# Nanobody design against a Pedobacter response regulator

The target is a response regulator from Pedobacter.

Target sequence: MDLHLENMHQVILIDDDPTHHYLAEALIKHHKVLEDYRSYIDPKAALIDLVDAYYTTGQLPDIILLDLNMPGVSGWEFLEMFENLRALINKDIKVFIVTSSIDPNDKAKSQFYSAVKGFYSKPLSSEILKAVASSSSEK

Starting nanobody, numbered sequentially along the chain: QVQLQESGGGLVQAGGSLRLSCAASGSISSNNIMTWYRQAPGKQREWVATMFSNGFTLYASSVEGRFTLSRDNAKNTVYLQMNSLKPEDTAVYYCNLGFDRREYWGQGTQVTVSS

Predicted complex (target, then binder):
């Protein structure tokens, strides 16, 4: 299917594992489903860039791929602050959780965050990326 | 309906300290974000620091370790404590309050750091 030609998106990945960033970058480039990929090992750095971009350049992502289990600022803490910031943003920025957690309580908890549009298990795959791209084209 | 009043700016020697205040009045959601920006003459506006509604704070790398945000919820006031000031911190500092897809800006307060 020729989905990569129809679903060009600006994406950031927030995950403290550098190996997952390497995998994600390779998959994104190979499938050309998500364009303008950017990665953050530190969710605090991602928040800083989002706040700065909102008030200066206006260049905000379409998609955030978010891990839950990160030291310092967790994926849950990121979501709280992002939901707070999202209340100012007119762009529809969608969050997709990609995590190693198998705890059903984590999936249930994620549904309390309106920005969260999907919950997927690591590792990233072509199937997940295509699902994310397809879901991001929906209003 | 929402009004912001910055205060606390002034002239200070390098290495000195100032405390800026941003007092907010009007009908304000508890899910607000308070942000400080600064703009030096002829330069683009620069983000300085943000306080989220849950109390988490973020700082630009140029000020981290030197500037500290705090909040007095009873007074609807956010403070920016600025220590170890440098000449490059010279700017008009603006307070921004955001909630419910709206932003409110103060008129700014001048900070001048002399060498």
């Amino acid at each position: 299917m020729d989905l990569h030609l129809e679903n060009m998106h600006q994406v950031i990945l927030i995950d403290d594992d550098p190996t997952h960033h390497y995998l994600a970058e390779a998959l994104i480039k190979h499938h050309k489903v998500l364009e303008d990929y950017r990665s953050y090992i530190d969710p605090k750095a991602a928040l800083i860039d989002l706040v700065d971009a909102y008030y200066t350049t206006g260049q905000l992502p379409d998609i955030i791929l978010l891990d839950l289990n990160m030291p310092g600022v967790s994926g849950w803490e990121f979501l709280e602050m992002f939901e707070n910031l999202r209340a100012l943003i007119n762009k529809d920025i969608k969050v997709f959780i990609v995590t190693s957690s198998i705890d059903p309580n984590d999936k249930a908890k994620s549904q309390f965050y309106s920005a969260v549009k999907g919950f997927y298990s690591k590792p990233l795959s072509s199937e997940i990326l295509k699902a994310v791209a397809s879901s991001s084209s929906e209003k | 309906q929402v009004q912001l009043q910055e205060s606390g700016g002034g002239l200070v020697q390098a290495g000195g300290s100032l405390r800026l205040s941003c007092a907010a009045s009007g009908s304000i959601s508890s899910n607000n974000i308070m942000t400080w920006y600064r703009q030096a003459p002829g330069k683009q506006r620069e983000w300085v620091a943000t306080m989220f509604s849950n109390g988490f704070t973020l700082y630009a790398s140029s000020v981290e370790g030197r500037f500290t945000l705090s909040r007095d919820n009873a007074k609807n006031t956010v403070y920016l404590q600025m220590n170890s000031l440098k000449p490059e911190d010279t700017a008009v500092y603006y307070c921004n309050l955001g909630f419910d897809r709206r932003e409110y800006w103060g008129q700014g307060t001048q900070v001048t750091v002399s060498s």

All structures and binding effects here come from computation, not from measurement.

## Round 1: S53D, L58T, E103Y

The binder takes S53D and L58T in CDR2 and E103Y in CDR3, and becomes a far poorer predicted binder. In the starting design, S53 hydrogen-bonds to target N84, L58 rests against target K44, L47 and I48, and E103 hydrogen-bonds to target Y54. The variant cannot be placed reliably, so its contacts are unknown. A smaller, polar residue at 58 may cover that largely hydrophobic patch less well. The starting design remains the reference.

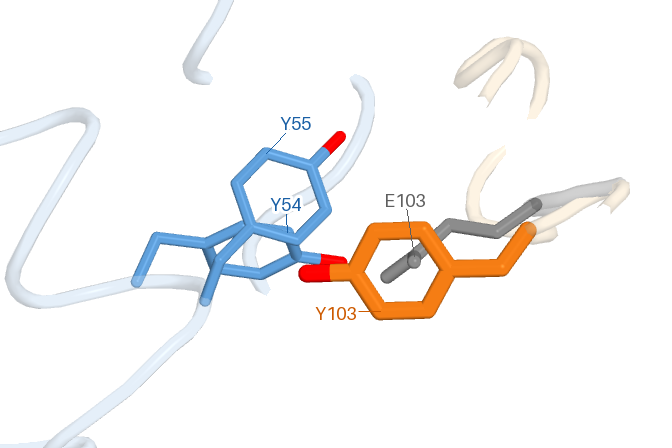
E103Y near target Y54 and Y55, with the variant laid onto the reference pose, the old side chain in gray, the new one in orange and target residues in blue. Only one of the repeated predictions is pictured each time, with dashes for its possible hydrogen bonds; the text follows the consensus of the predictions, so the two can differ.

## Round 2: S53G, G55D, F56K

Combining S53G, G55D and F56K in CDR2 gives a much poorer predicted binder than the reference. No dependable pose emerges. Glycine removes the hydroxyl that S53 offers target N84, and lysine puts a charge where F56 meets the hydrophobic target M81. G55 has no stable contact, though replacing a glycine can alter a loop's shape. Any of these could contribute.

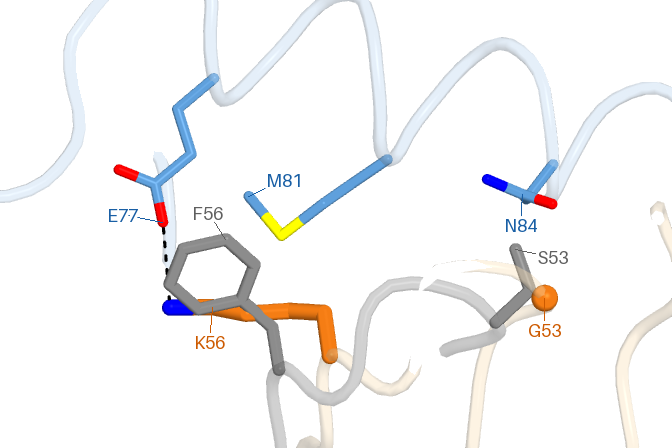
F56K and S53G with target E77, M81 and N84.

## Round 3: N54Y, R101Y, R102K

With N54Y in CDR2 and R101Y and R102K in CDR3, the nanobody is a poorer predicted binder. Y54 of the binder gains packing and a hydrogen bond with target E80, which N54 only grazes. Y101 keeps the backbone hydrogen bond to target A87 but trades the arginine's bonds to target I89 and N90 for one to target R86. Position 102 stays marginal. In the framework, W47 gains contact with target D52, while R45 loses its bond to the target Y55 backbone. The losses appear to outweigh the gains.

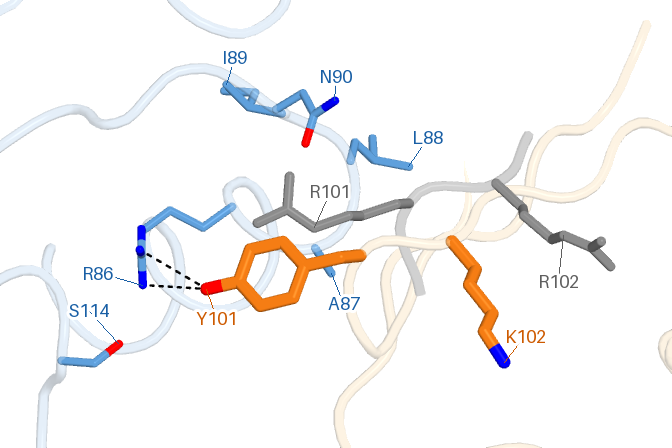
R101Y and R102K with target R86, A87, L88, I89 and N90.

## Round 4: I33V, Y59M, D100L

I33V in CDR1, Y59M in CDR2 and D100L in CDR3 make a poorer predicted binder. I33 lies against target N84 and L85, whereas the shorter valine meets target N84 and L88. The pose moves, and the binder loses both the R45 hydrogen bond to target Y55 and the E64 salt bridge to target K44. Positions 59 and 100 hardly engage the target, so the shortening at 33 is a plausible, though unisolated, cause.

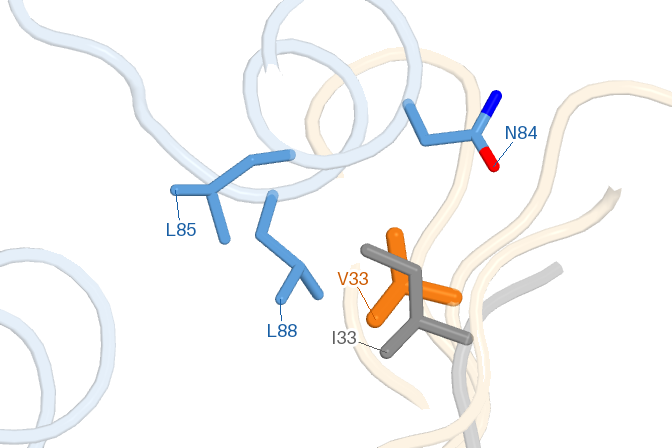
I33V with target N84, L85 and L88.

## Round 5: N31D, F52W, F56L

The variant carrying N31D in CDR1 with F52W and F56L in CDR2 is a far poorer predicted binder. In the reference, the N31 backbone hydrogen-bonds to target N84, and both phenylalanines lean on target M81. The mutations enlarge one ring, remove the other and add a charge nearby. Without a trustworthy pose, their effects cannot be separated.

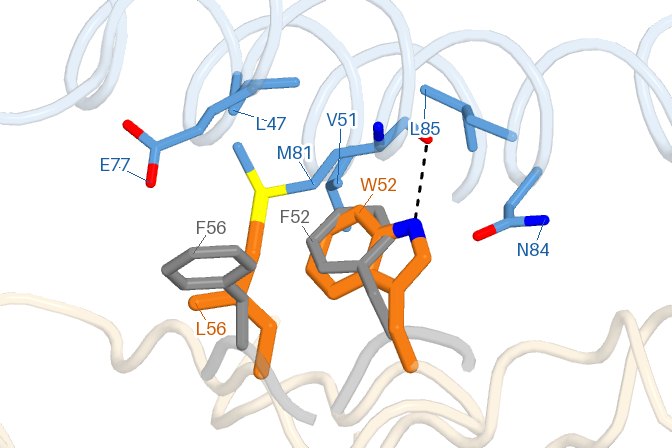
F52W and F56L with target L47, V51, M81, N84 and L85.

## Round 6: N32Y, L58T, R102T

A poorer predicted binder results from N32Y, L58T and R102T, one in each CDR. Positions 32 and 102 only skim the target before and after. T58 keeps target I48 and reaches target V51, but gives up target K44 and L47. Binder W47 picks up target D52, and binder R45 loses its bond to target Y55. Threonine probably offers too little hydrophobic surface for this helix.

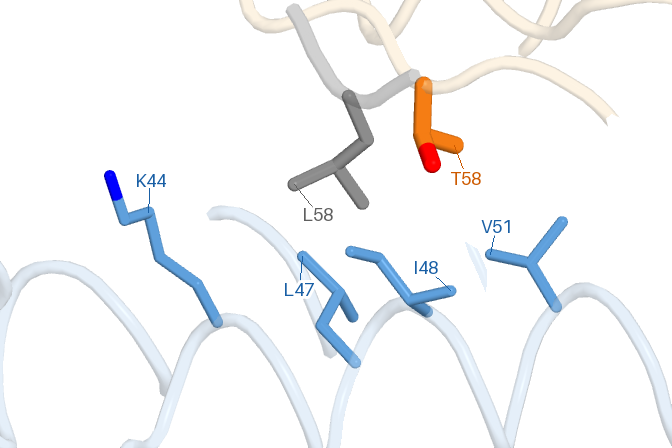
L58T with target K44, L47, I48 and V51.

## Round 7: N31Q, Y59L, D100Y

N31Q, Y59L and D100Y, again spread across the CDRs, leave predicted binding about the same. Q31 preserves the hydrogen bond to target N84, which uses the binder's backbone and so need not depend on the side chain. L59 and Y100 stay at the fringe of the interface. Binder R101 loses its bond to the target I89 backbone with no evident net cost. The reference is unchanged.

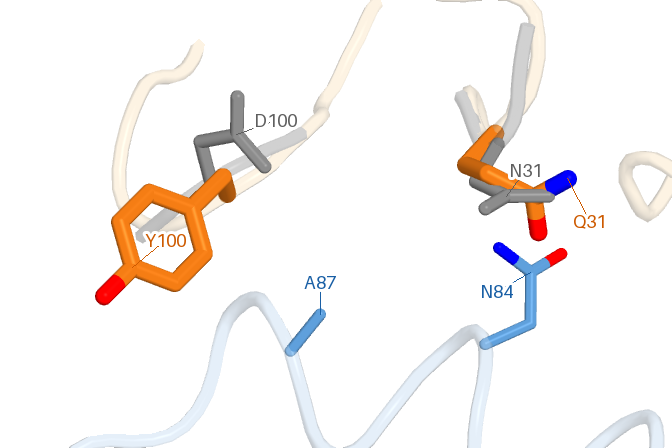
N31Q and D100Y with target N84 and A87.

## Round 8: F52L, F99Y, R101P

Introducing F52L in CDR2 with F99Y and R101P in CDR3 produces a much poorer predicted binder. Its placement is too uncertain to read contacts from. Leucine removes the ring that lies against target M81 and N84. Proline has neither a backbone NH nor arginine's polar side chain, so it may disrupt the bonds from position 101 to target A87, I89 and N90. F99 only brushes target L88 in the reference.

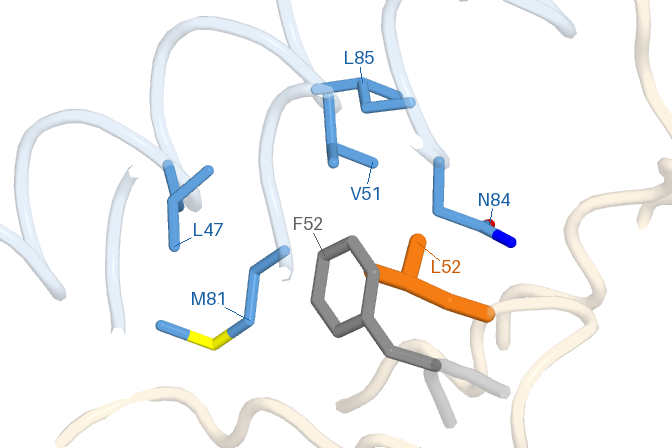
F52L with target L47, V51, M81, N84 and L85.

## Round 9: N31V, N32G, L58I

N31V and N32G in CDR1, together with L58I in CDR2, yield a better predicted binder. Neither V31 nor G32 holds a steady contact, so the hydrogen bond from position 31 to target N84 disappears, as does the one from binder R101 to target I89. I58 keeps target K44 and I48 and exchanges target L47 for V51. Isoleucine branches like threonine but is fully hydrophobic, which may suit this patch, although the contacts do not clearly explain the gain. This variant becomes the reference.

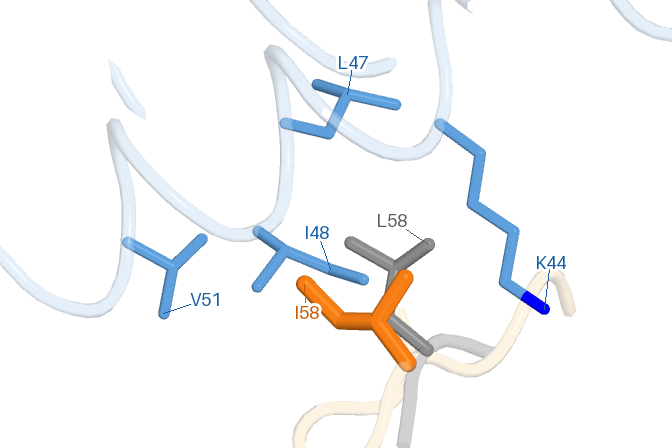
L58I with target K44, L47, I48 and V51.

## Round 10: T50I, F52Y, E103L

Adding T50I and F52Y in CDR2 and E103L in CDR3 makes a far poorer predicted binder than the new reference. I50 presses on target V51, but Y52 keeps only target M81, losing target L47 and N84. L103 leaves target Y54 and sits against target A87 and L88. The binder shifts: W47 moves from target I48 toward D52 and Y55, I58 loses target V51, and S53 loses its backbone bond to target N84. Added bulk at 50 or the hydroxyl at 52 may displace CDR2.

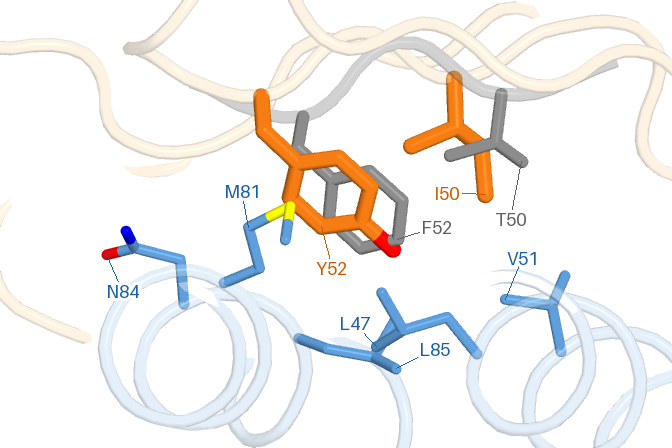
F52Y and T50I with target L47, V51, M81, N84 and L85.

## Round 11: S53N, G98Q, E103P

The design with S53N in CDR2 and G98Q and E103P in CDR3 is a better predicted binder. N53 retains the backbone bond to target N84 and replaces the serine's side-chain bond with packing. Q98 lightly touches target N84, A87 and L88. P103 gives up target Y54 but stays against target L88. Binder W47 gains target Y55, while binder R101 loses its backbone bond to target A87. Proline may help by stiffening CDR3, but it is not tested alone. All three mutations pass into the reference.

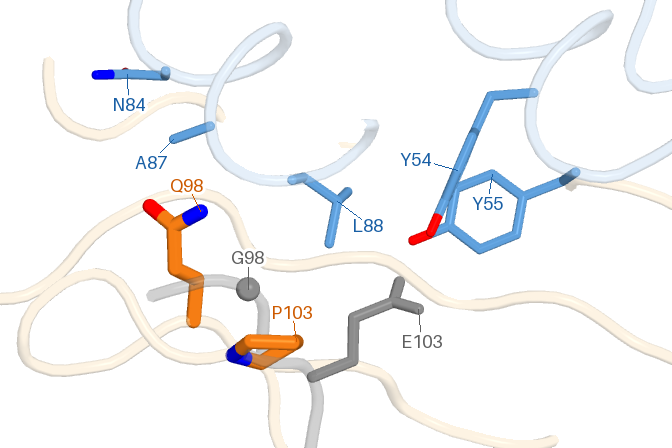
E103P and G98Q with target Y54, Y55, N84, A87 and L88.

## Round 12: G32T, F52W, N53K

G32T in CDR1 plus F52W and N53K in CDR2 make the nanobody a better predicted binder. T32 now reaches target N84. W52 keeps target L47 and M81, adds target N84 and hydrogen-bonds to the target M81 backbone, which a phenylalanine ring cannot do. K53 has no lasting contact, and binder N54 loses target M81. Elsewhere, binder F56 gains target L47, and new hydrogen bonds join binder W47 to target T56 and binder Q98 to target N84.

F52W also appears in round 5, so its value may depend on its surroundings, such as keeping F56. This design becomes the reference.

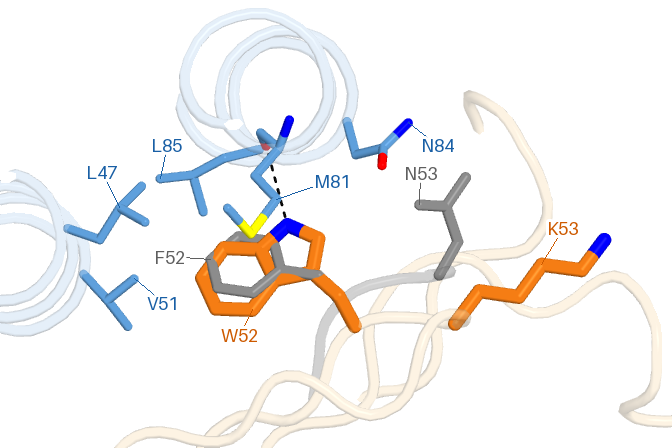
F52W and N53K with target L47, V51, M81, N84 and L85.

## Round 13: T35M, N96I, Q98H

With T35M in CDR1 and N96I and Q98H in CDR3, the result is a far poorer predicted binder. M35 still contacts target Y55, but I96 cannot make the asparagine's hydrogen bond to it. H98 rests on target L88 instead of bonding to the target N84 backbone. Binder T32 also loses target N84, and binder W47 loses target Y55 and T56. The amides at 96 and 98 may help hold the binder in register, though crowding by methionine could also contribute.

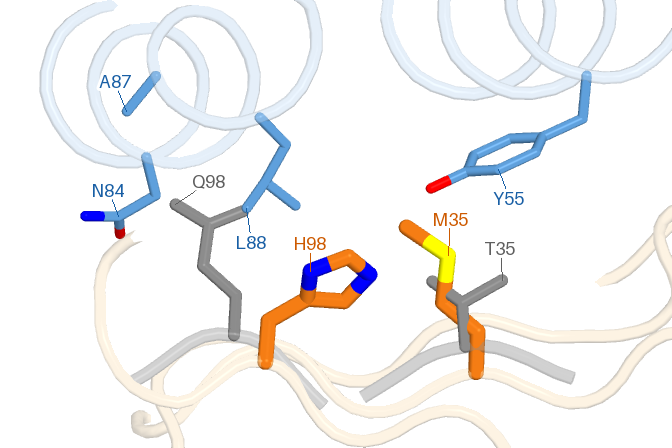
Q98H and T35M with target Y55, N84, A87 and L88.

## Round 14: T35R, F56V, P103R

T35R, F56V and P103R, one in each CDR, give a much poorer predicted binder. The model finds no convincing arrangement for the complex. In the reference, F56 spans target K44, L47, V73 and M81, a patch that valine is probably too small to cover. The arginines bring long, charged side chains to where compact T35 and P103 meet target Y55 and L88, respectively.

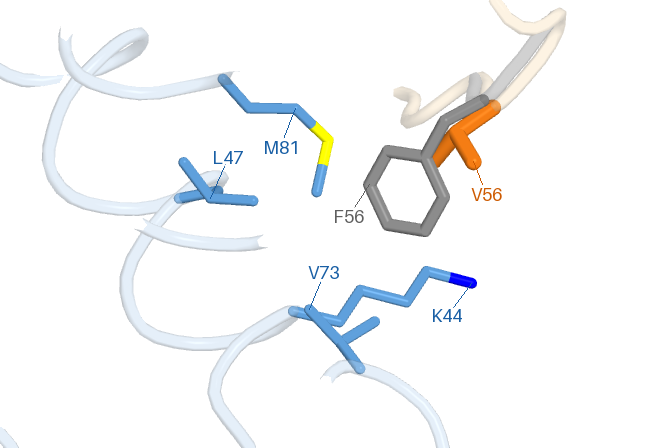
F56V, with the variant laid onto the reference pose, beside target K44, L47, V73 and M81.

## Round 15: T32R, I33E, I58Y

A far poorer predicted binder comes from T32R and I33E in CDR1 with I58Y in CDR2. No reliable pose is available, so only the old contacts offer clues. T32 and I33 sit against target N84, and I33 also meets the hydrophobic target L85, where a charge would probably be costly to bury. Tyrosine may be too large for the space I58 fills among target K44, L47, I48 and V51.

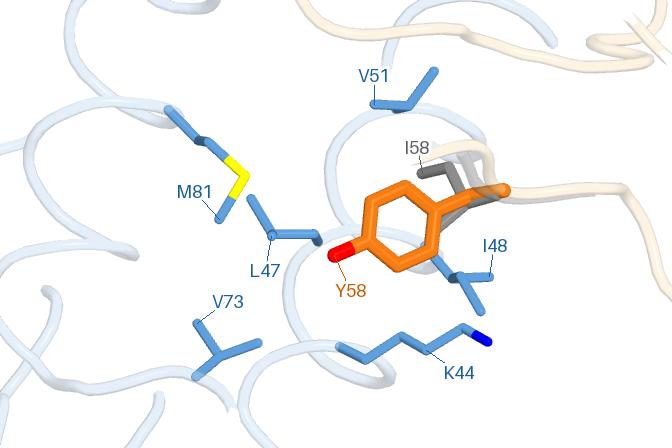
I58Y, with the variant laid onto the reference pose, beside target K44, L47, I48 and V51.

## Round 16: T50I, F56Y, D100N

After T50I and F56Y in CDR2 and D100N in CDR3, the nanobody is a much poorer predicted binder. I50 again presses on target V51. Y56 keeps target K44, V73 and M81 but loses target L47, and position 100 stays out of contact. Binder T32, T35 and W47 lose their contacts with target N84, Y55 and T56, respectively. T50I is shared with round 10, suggesting that it may wedge the surfaces apart, although both variants also add a hydroxyl to an interface ring.

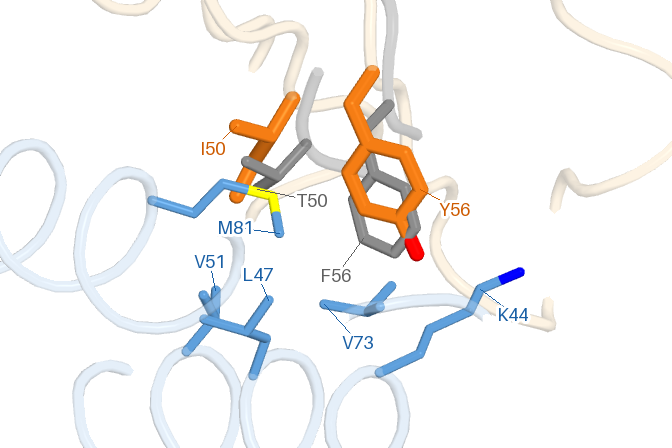
F56Y and T50I with target K44, L47, V51, V73 and M81.

## Final design

The round 12 design is the best overall and a far better predicted binder than the start. It carries N31V, N32T, F52W, S53K, L58I, G98Q and E103P, and its interface is modelled with confidence.

Final sequence: QVQLQESGGGLVQAGGSLRLSCAASGSISSVTIMTWYRQAPGKQREWVATMWKNGFTIYASSVEGRFTLSRDNAKNTVYLQMNSLKPEDTAVYYCNLQFDRRPYWGQGTQVTVSS

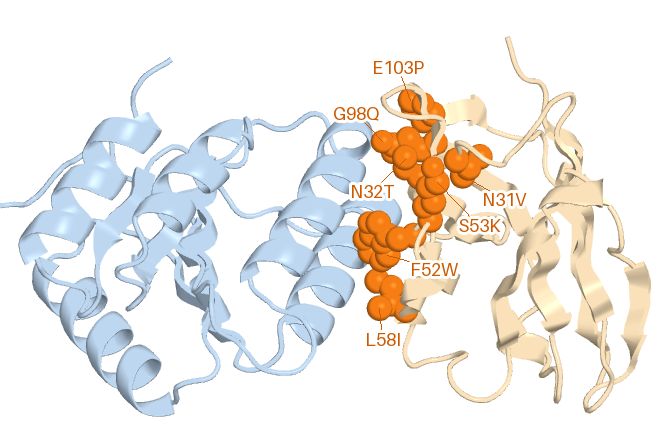
The final complex, with the target in pale blue, the binder in pale orange and side chains that differ from the start as orange spheres.

## What this target wants from a binder

The predictions favor hydrophobic CDR2 side chains over the mostly helical patch formed by target K44, L47, I48, V51, V73 and M81. The preferred set is tryptophan at 52, which also bonds to the target backbone, phenylalanine at 56 and isoleucine at 58.

Around target Y55, they favor keeping binder T35 and framework Y37, R45 and W47 for packing, with N96 supplying a hydrogen bond. Along target N84 to L88, they favor close packing by binder T32, I33, R101 and P103, with glutamine at 98 bonding to the backbone. Binder positions 31 and 53 need no direct contact.

Because mutations always come in groups, the cautions are inferences. The predictions disfavor replacing F56, placing threonine or tyrosine at 58, placing leucine or tyrosine at 52, enlarging 35 or 50, shortening or charging 33, and removing the amides at 96 and 98. They favor side chains that fit while preserving neighboring packing, since a new local contact often comes with losses elsewhere.